Q: Two sequences to start with. The target is a DUF732 domain-containing protein from Mycolicibacterium brumae, possibly only one domain of it: MIAVMALFYVFRDKPPEECEPVLELLKYNQEQGQLIADKPEANASDYRVWADGLADRSAKVADPSLAVEAVKLASLAGDFASVYAKMPEPPADGAEPPRELFQMQMLDTQIRDQIAELQRRCPTE
The binder is a nanobody, numbered straight along its chain: QVQLQESGGGTVQPGGSLKLSCSAAPEIDLSKLVNGWFRQAPGQEREFVAGIFGSRGYTYYADSVKGRFTISRDNAMNAVYLQMNSVKAEDTAVYYCAARGIVPRSPAGGPYDYWGQGTQVTVSS

This is the structural model for those sequences.
């Protein structure tokens, strides 16, 4: 009992090895988000590069259960980049927002939920 | 260090008008971000009021303020405004300016990266 409990606590105090590519994926997301925010004018290609990089990094997640969640994040980011590319120019005064704006807001929420799930599975200190 | 600063709050009669301003520190380029106004009345949760999306500048509003409030941005001044017309008693609140990057980077529950300190708007006879 005591020896088993001590071993369990030691493994709980540091990220499991299977989490390392998930943490790198999340770090990439933070860095790309900042990079795009710093650009004078970001365009559709910038968001495509971001999403493709998430897809590449999700493929590095070896644990099957974590890989499902990482691939879902990358897929949502790909959809986000695709919808961003379709967003029309703003209409003249008073028109309704385009449906792509609402699609982006829904994808934003889903991506944030997926980030939360990955952080729950692979917590950082 | 204040990154966003609201101004223009005060007391206004029902049916009147008031214009709020939000200035950003030089290192924060509002024209590349999602900009928003939020408000919080005593004993209530902070609620969304209006937003401007990225460099394309699509605007969107909470149902409670549509047709009465207008959000705008002056990129040369690095400032965002909220024109409040036809104000009602229920518009009484502290109004906050907020901004975030377009790439979703934070989990749910923290959607905006920068917040102002707030400016009080009081609608009274």
């Amino acid at each position: 009992m005591i020896a088993v409990m001590a071993l369990f606590y030691v493994f709980r105090d540091k990220p499991p090895e299977e989490c390392e590519p998930v943490l790198e994926l999340l770090k990439y997301n933070q860095e790309q988000g900042q990079l795009i925010a710093d650009k004078p004018e970001a365009n559709a290609s910038d968001y495509r590069v971001w999403a493709d990089g998430l897809a590449d990094r999700s493929a590095k997640v070896a644990d099957p259960s974590l890989a499902v969640e990482a691939v879902k994040l990358a897929s949502l980011a790909g959809d986000f980049a695709s919808v961003y590319a379709k967003m029309p120019e703003p209409p003249a005064d008073g028109a309704e927002p385009p449906r792509e704006l609402f699609q982006m807001q829904m994808l934003d929420t889903q991506i944030r939920d997926q980030i939360a799930e990955l952080q729950r599975r692979c917590p950082t200190e | 260090q204040v990154q966003l600063q609201e101004s223009g709050g005060g007391t206004v009669q029902p049916g009147g008008s008031l214009k709020l301003s939000c200035s950003a520190a030089p290192e924060i380029d509002l024209s590349k971000l999602v900009n928003g106004w939020f408000r919080q009345a005593p004993g209530q949760e902070r609620e969304f009021v209006a937003g401007i999306f990225g460099s394309r500048g699509y605007t969107y509003y909470a149902d409670s303020v549509k047709g009465r409030f207008t959000i705008s941005r002056d990129n040369a001044m690095n400032a965002v405004y909220l024109q409040m017309n036809s104000v009602k008693a229920e518009d009484t609140a502290v109004y906050y300016c907020a901004a975030r990057g377009i790439v979703p980077r934070s989990p749910a529950g923290g959607p905006y990266d920068y917040w102002g300190q707030g400016t009080q708007v009081t609608v009274s006879s």
Where do they meet?

A: Mostly on target helices. Binder CDR3, from R100 to P111, lies along them, with I102, V103 and P104 among target G33, Y47, W50 and F80. CDR2 covers target L101 and M104 and the proline-rich loop from M87 to P98, while K32 in CDR1 reaches target A37 to P40. Every structure and every verdict here comes from a structure prediction model's view of the interface; nothing is measured at the bench, so real binding remains unknown.

Q: The first mutant carries T59I in CDR2 and R105S in CDR3. What do the old residues do?

A: T59 only grazes target P97. R105 is busier: its side chain hydrogen-bonds to Q34 and to the backbone of Q30, and lies against Q30, G33 and Q34. The mutant scores far below the starting design, which stays the running best. No reliable bound arrangement emerges, so there are no new contacts to read. Serine is too short to replace arginine's reach, a plausible cause, but T59I changes too and the blame can't be divided.

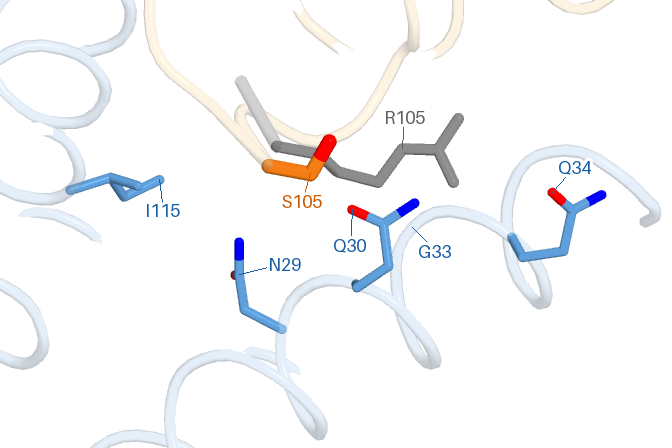
Binder R105S, with the old side chain in gray, the new one in orange and target residues N29, Q30, G33, Q34 and I115 in blue. Dashes in these pictures mark polar contacts in a single prediction; some don't hold up in repeat predictions, and the text doesn't count them.

Q: Next, I102R and G110S, both in CDR3?

A: I102 sits against the aromatic rings of target Y47 and F80; G110 just brushes R112. The pair brings a large predicted loss, and the starting design remains the running best. The model can't place this mutant dependably. A charged side chain probably suits that greasy pocket poorly, though G110S may contribute.

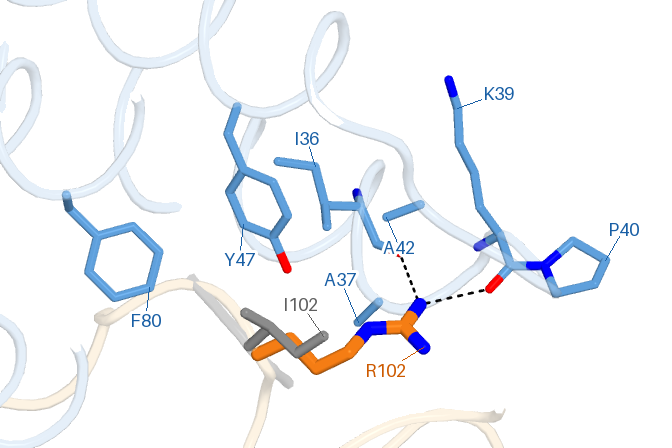
Binder I102R beside target residues I36, A37, K39, P40, A42, Y47 and F80.

Q: And P104N, alone?

A: P104 nestles among target W50, F80, D108, I111 and R112, and its backbone hydrogen-bonds to N29. The mutant underperforms by a wide margin in silico, so nothing is carried forward. With no trustworthy pose, the cause is an inference: asparagine lacks proline's rigid ring, which may help hold the loop in shape.

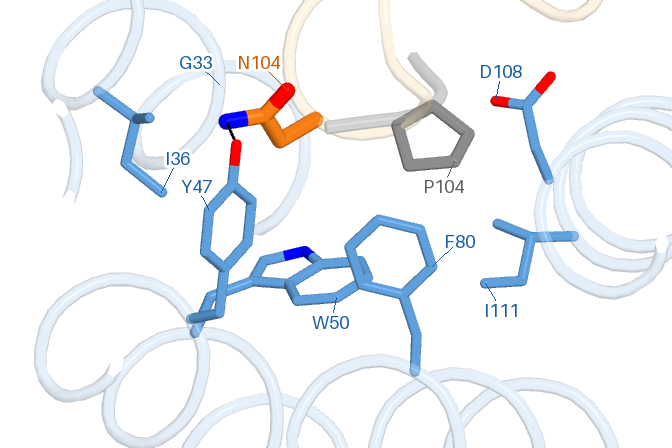
Binder P104N beside target residues G33, I36, Y47, W50, F80, D108 and I111.

Q: R105 again, now as R105D by itself?

A: The old arginine still has its bonds to Q30 and Q34 on the target. Swapping it for aspartate scores far below the running best, which is unchanged. The bound arrangement is again unresolved. Aspartate is shorter and carries the opposite charge, so it likely can't make the arginine's contacts.

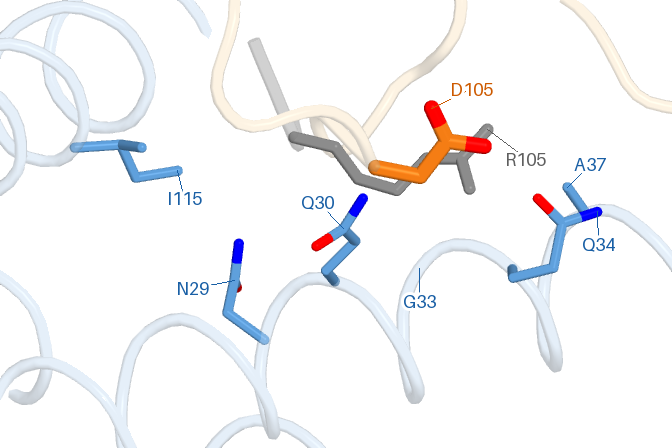
Binder R105D beside target residues N29, Q30, G33, Q34, A37 and I115.

Q: What about V103Q with P111W?

A: V103 lies against target G33, Y47 and W50, while P111 offers a backbone hydrogen bond to R112. Together the mutations give a large predicted loss, and the start stays in place. The model offers no firm contacts for either new residue. Glutamine's polar end may sit badly beside Y47 and W50, but the tryptophan could equally be at fault.

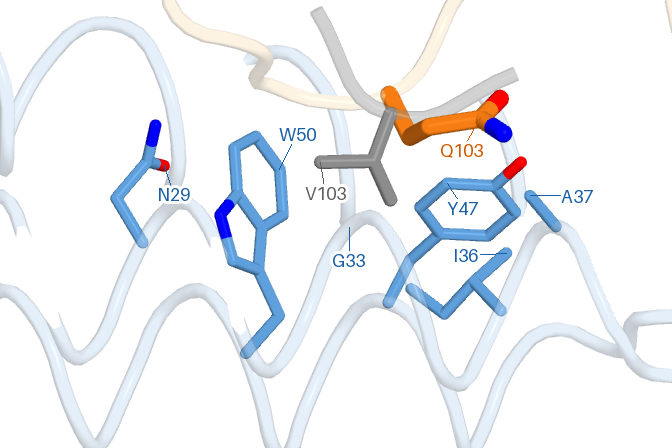
Binder V103Q beside target residues N29, G33, I36, A37, Y47 and W50.

Q: Then Y58V in CDR2, with P111Q?

A: Y58 spreads over target M87, P90, P91 and P98, and its side chain hydrogen-bonds to the backbone of P88 and E89. P111 has the same backbone bond as before. This mutant also falls far short of the running best, which is kept. Its pose is too uncertain to interpret. Valine has neither the ring nor the hydroxyl of tyrosine, a likely handicap, though P111Q is not cleared.

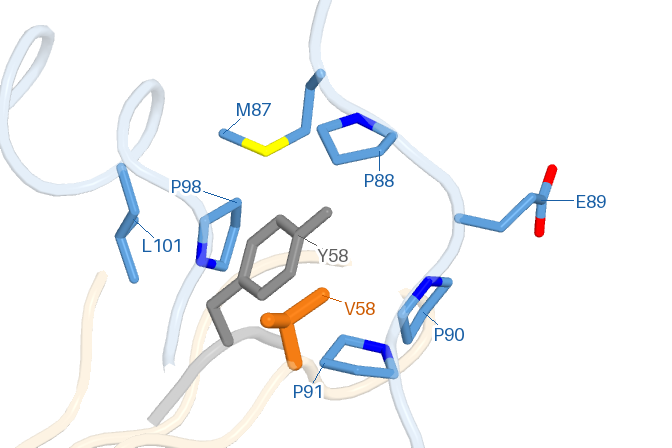
Binder Y58V beside target residues M87, P88, E89, P90, P91, P98 and L101.

Q: S55P and P111G?

A: S55, in CDR2, has no steady target contact, and P111 has its backbone bond to R112. This mutant outperforms the starting design in silico and becomes the running best, with both mutations carried forward. P55 now skims target Y84, and G111 keeps the bond to R112. Nearby, R56 gains a bond to the backbone of P88 but loses its packing on M87, and Y58 loses its bond to the backbone of E89. These mixed shifts don't explain the gain, and neither mutation can claim it alone.

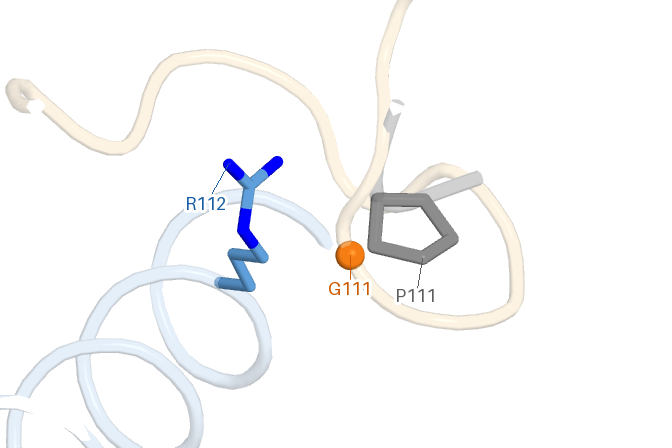
Binder P111G beside target residue R112.

Q: On that new background, P107M?

A: P107 rests on target A116 and Q119. The mutant scores far below the running best and is dropped. No dependable contacts replace the old ones. Methionine is longer and more flexible than proline, and the loss of rigidity may matter here.

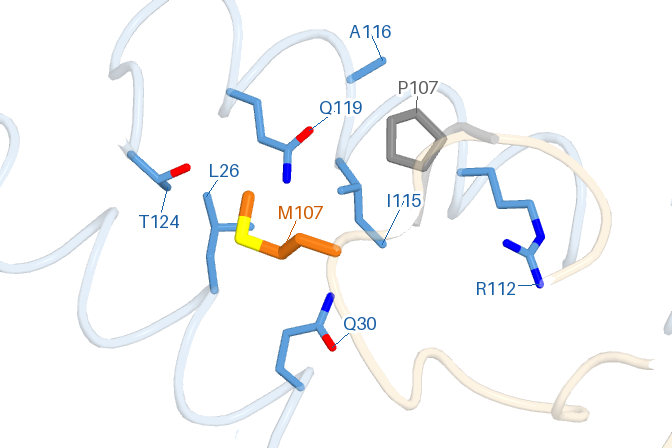
Binder P107M, laid onto the earlier design's pose, beside target residues L26, Q30, R112, I115, A116, Q119 and T124.

Q: Y60W, in CDR2?

A: Y60 lies against target L101. Tryptophan is also aromatic, yet it brings a large predicted loss, and the running best stands. The model doesn't commit to a pose. The bulkier ring system may not fit, but the contacts don't settle it.

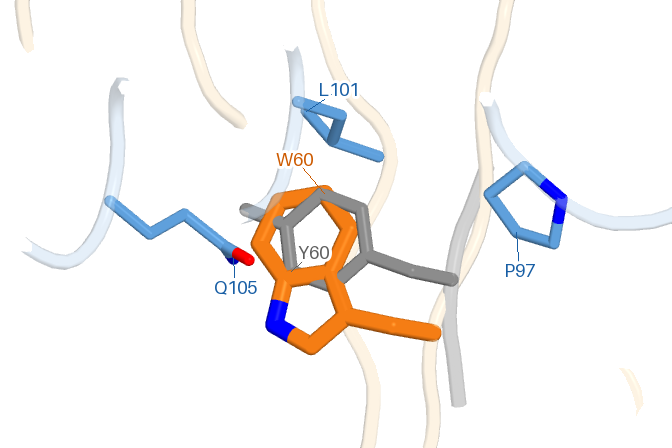
Binder Y60W beside target residues P97, L101 and Q105.

Q: P107 once more, this time P107L?

A: The proline's contacts are still A116 and Q119. Leucine underperforms heavily in silico, so P107 stays. Again there is no clear pose. Leucine is greasy but lacks the proline ring, so greasiness alone seems not to be enough.

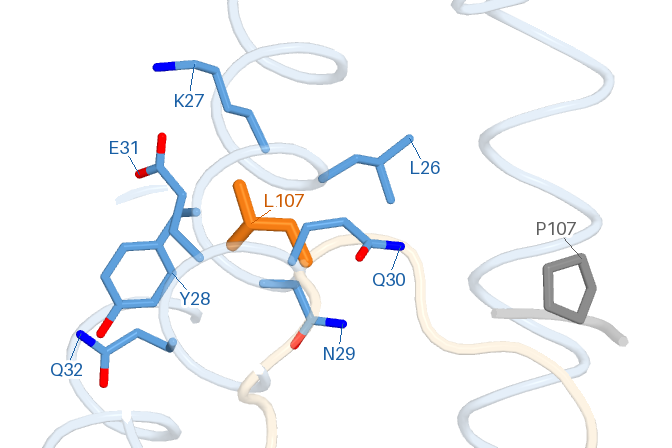
Binder P107L, laid onto the earlier design's pose, beside target residues L26, K27, Y28, N29, Q30, E31 and Q32.

Q: Now G111R. Glycine has no side chain, so what is there to lose?

A: Only the backbone hydrogen bond to target R112 is listed for G111. The mutant scores above the running best and replaces it, so R111 is carried forward. The arginine forms a salt bridge with D108, hydrogen-bonds to T109 and lies along R112, despite the like charge there. V103 also picks up contact with I36. The new attraction to D108 probably outweighs the repulsion from R112.

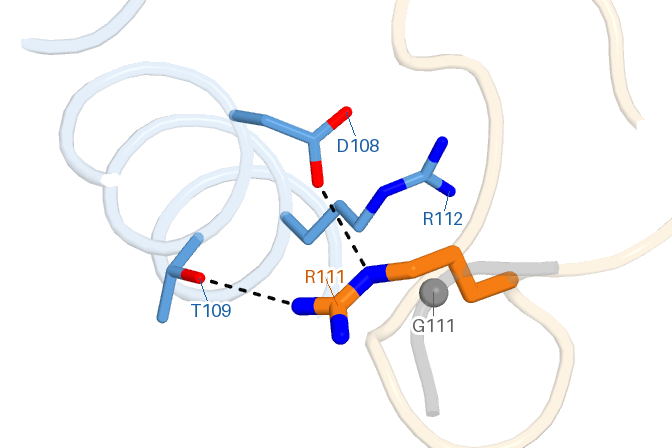
Binder G111R beside target residues D108, T109 and R112.

Q: With R111 in place, is R100 still needed? Take R100L.

A: R100 has its own salt bridge with D108, and it too sits close to R112. R100L yields a large predicted loss, and the running best keeps its arginine. The mutant's pose is unresolved. Leucine can't pair with D108, and R111 apparently doesn't make up for that.

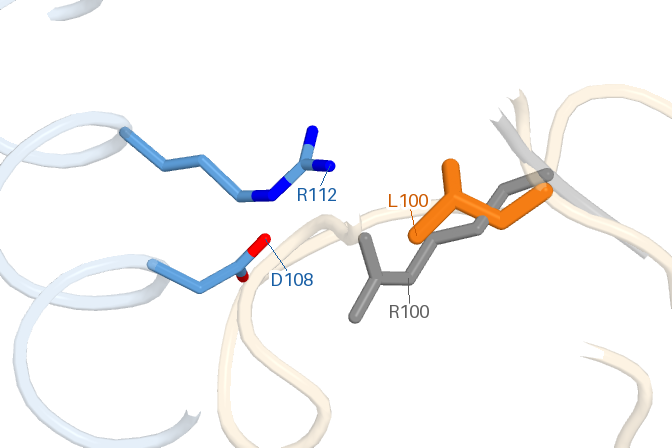
Binder R100L, laid onto the earlier design's pose, beside target residues D108 and R112.

Q: V103E?

A: V103 now touches target G33, I36, Y47 and W50. Glutamate scores far below the running best, which is retained. No convincing set of contacts appears. A charge among largely nonpolar neighbors is the likely problem.

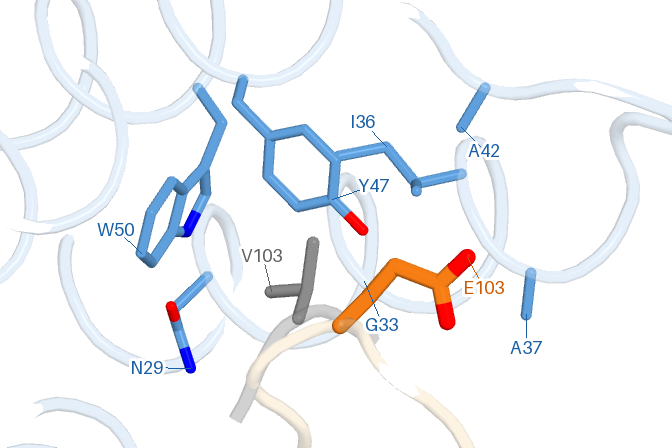
Binder V103E beside target residues N29, G33, I36, A37, A42, Y47 and W50.

Q: R56A together with P107N?

A: R56 forms a salt bridge with target E89, hydrogen-bonds to the backbone of M87 and P88, and covers E89 and P90. P107 lies against I115, A116 and Q119. The double mutant falls far below the running best and is set aside. Here some contacts can be read: A56 keeps only P90, and N107 just grazes R112. Y58 gains P91, while S106 loses its bonds to R112 and R105 trades its backbone bond to Q30 for one to R112. Lost charge and lost packing both fit the drop, but their shares can't be separated.

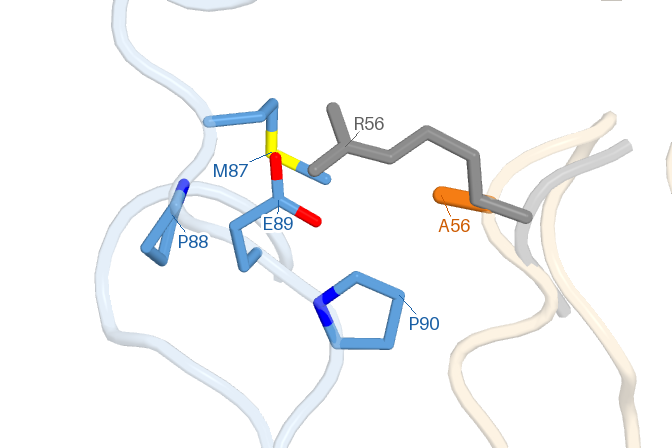
Binder R56A beside target residues M87, P88, E89 and P90.

Q: F53Y with Y60H, both in CDR2?

A: F53 packs against target M87, L101 and M104; Y60 covers L101 and Q105. The pair underperforms by a large margin in silico, leaving the running best as it is. Neither new residue has a reliable position. Both changes add polarity beside L101, which may hurt, but either could be responsible.

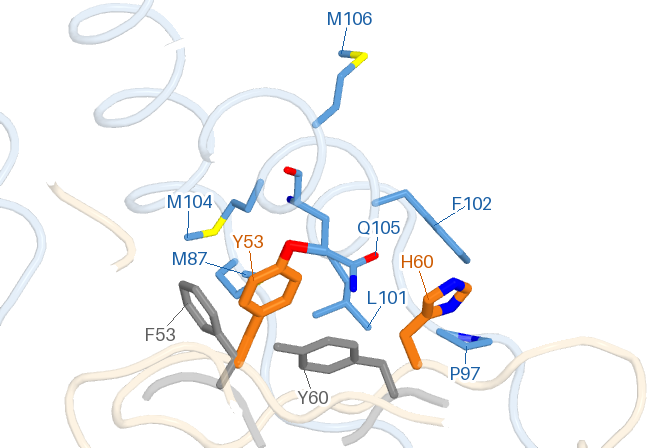
Binder F53Y and Y60H beside target residues M87, P97, L101, F102, M104, Q105 and M106.

Q: And P104V with P107S?

A: P104 still sits among W50, F80, D108, I111 and R112, with its backbone bond to N29, and P107 still covers I115, A116 and Q119. Replacing both prolines brings another large predicted loss, and the running best holds. The pose is not defined. Losing two rigid residues from one loop is a plausible cause, with no way to apportion it.

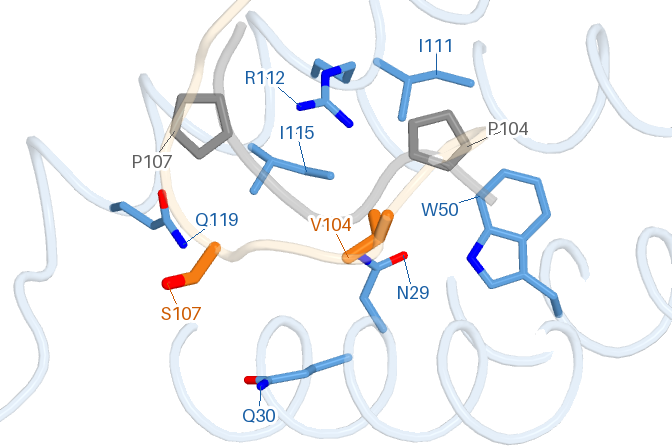
Binder P104V and P107S beside target residues N29, Q30, W50, I111, R112, I115 and Q119.

Q: So which design finishes on top?

A: The one carrying S55P, P111R (reached by way of glycine) and no other change. It scores far above the starting design, and its modelled interface is confident: QVQLQESGGGTVQPGGSLKLSCSAAPEIDLSKLVNGWFRQAPGQEREFVAGIFGPRGYTYYADSVKGRFTISRDNAMNAVYLQMNSVKAEDTAVYYCAARGIVPRSPAGGRYDYWGQGTQVTVSS

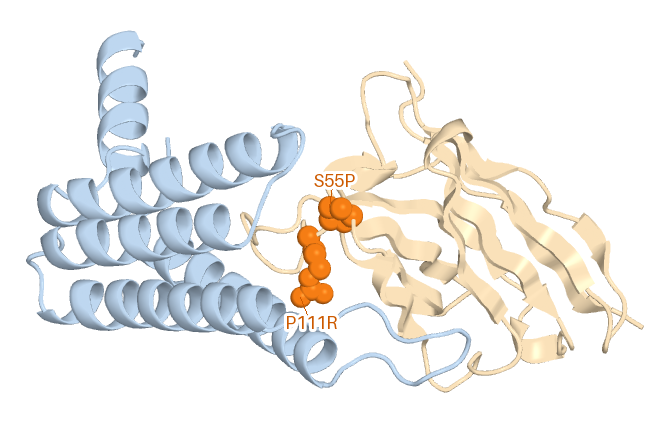
The whole final complex, with the target in pale blue, the binder in pale orange and the side chains that differ from the start as orange spheres.

Q: What does this target want from a binder?

A: The predictions favor a CDR3 that is positively charged at its edges and nonpolar in its middle. R100 and R111 both pair with target D108; leucine at 100 fails alone, and arginine at 111 improves on glycine. R105 should stay a long, positive side chain for Q30 and Q34, since aspartate fails alone and serine fails in a pair.

Between them, V103 belongs in the nonpolar patch around I36, Y47 and W50: glutamate fails alone, glutamine in a pair. I102 probably wants to stay nonpolar too, though its only test includes G110S. Prolines look best at 104 and 107. Asparagine fails alone at 104, as do methionine and leucine at 107; the other replacements fail only in pairs.

In CDR2, Y60 is favored over tryptophan, and less certainly over histidine. F53, R56 and Y58 make sensible contacts with L101 and the M87 to P98 loop, but each is tested only alongside another mutation, so keeping them is a cautious choice. The value of S55P is likewise unseparated from P111G. Above all, avoid acids at 103 and 105, and avoid giving up the arginine that faces D108.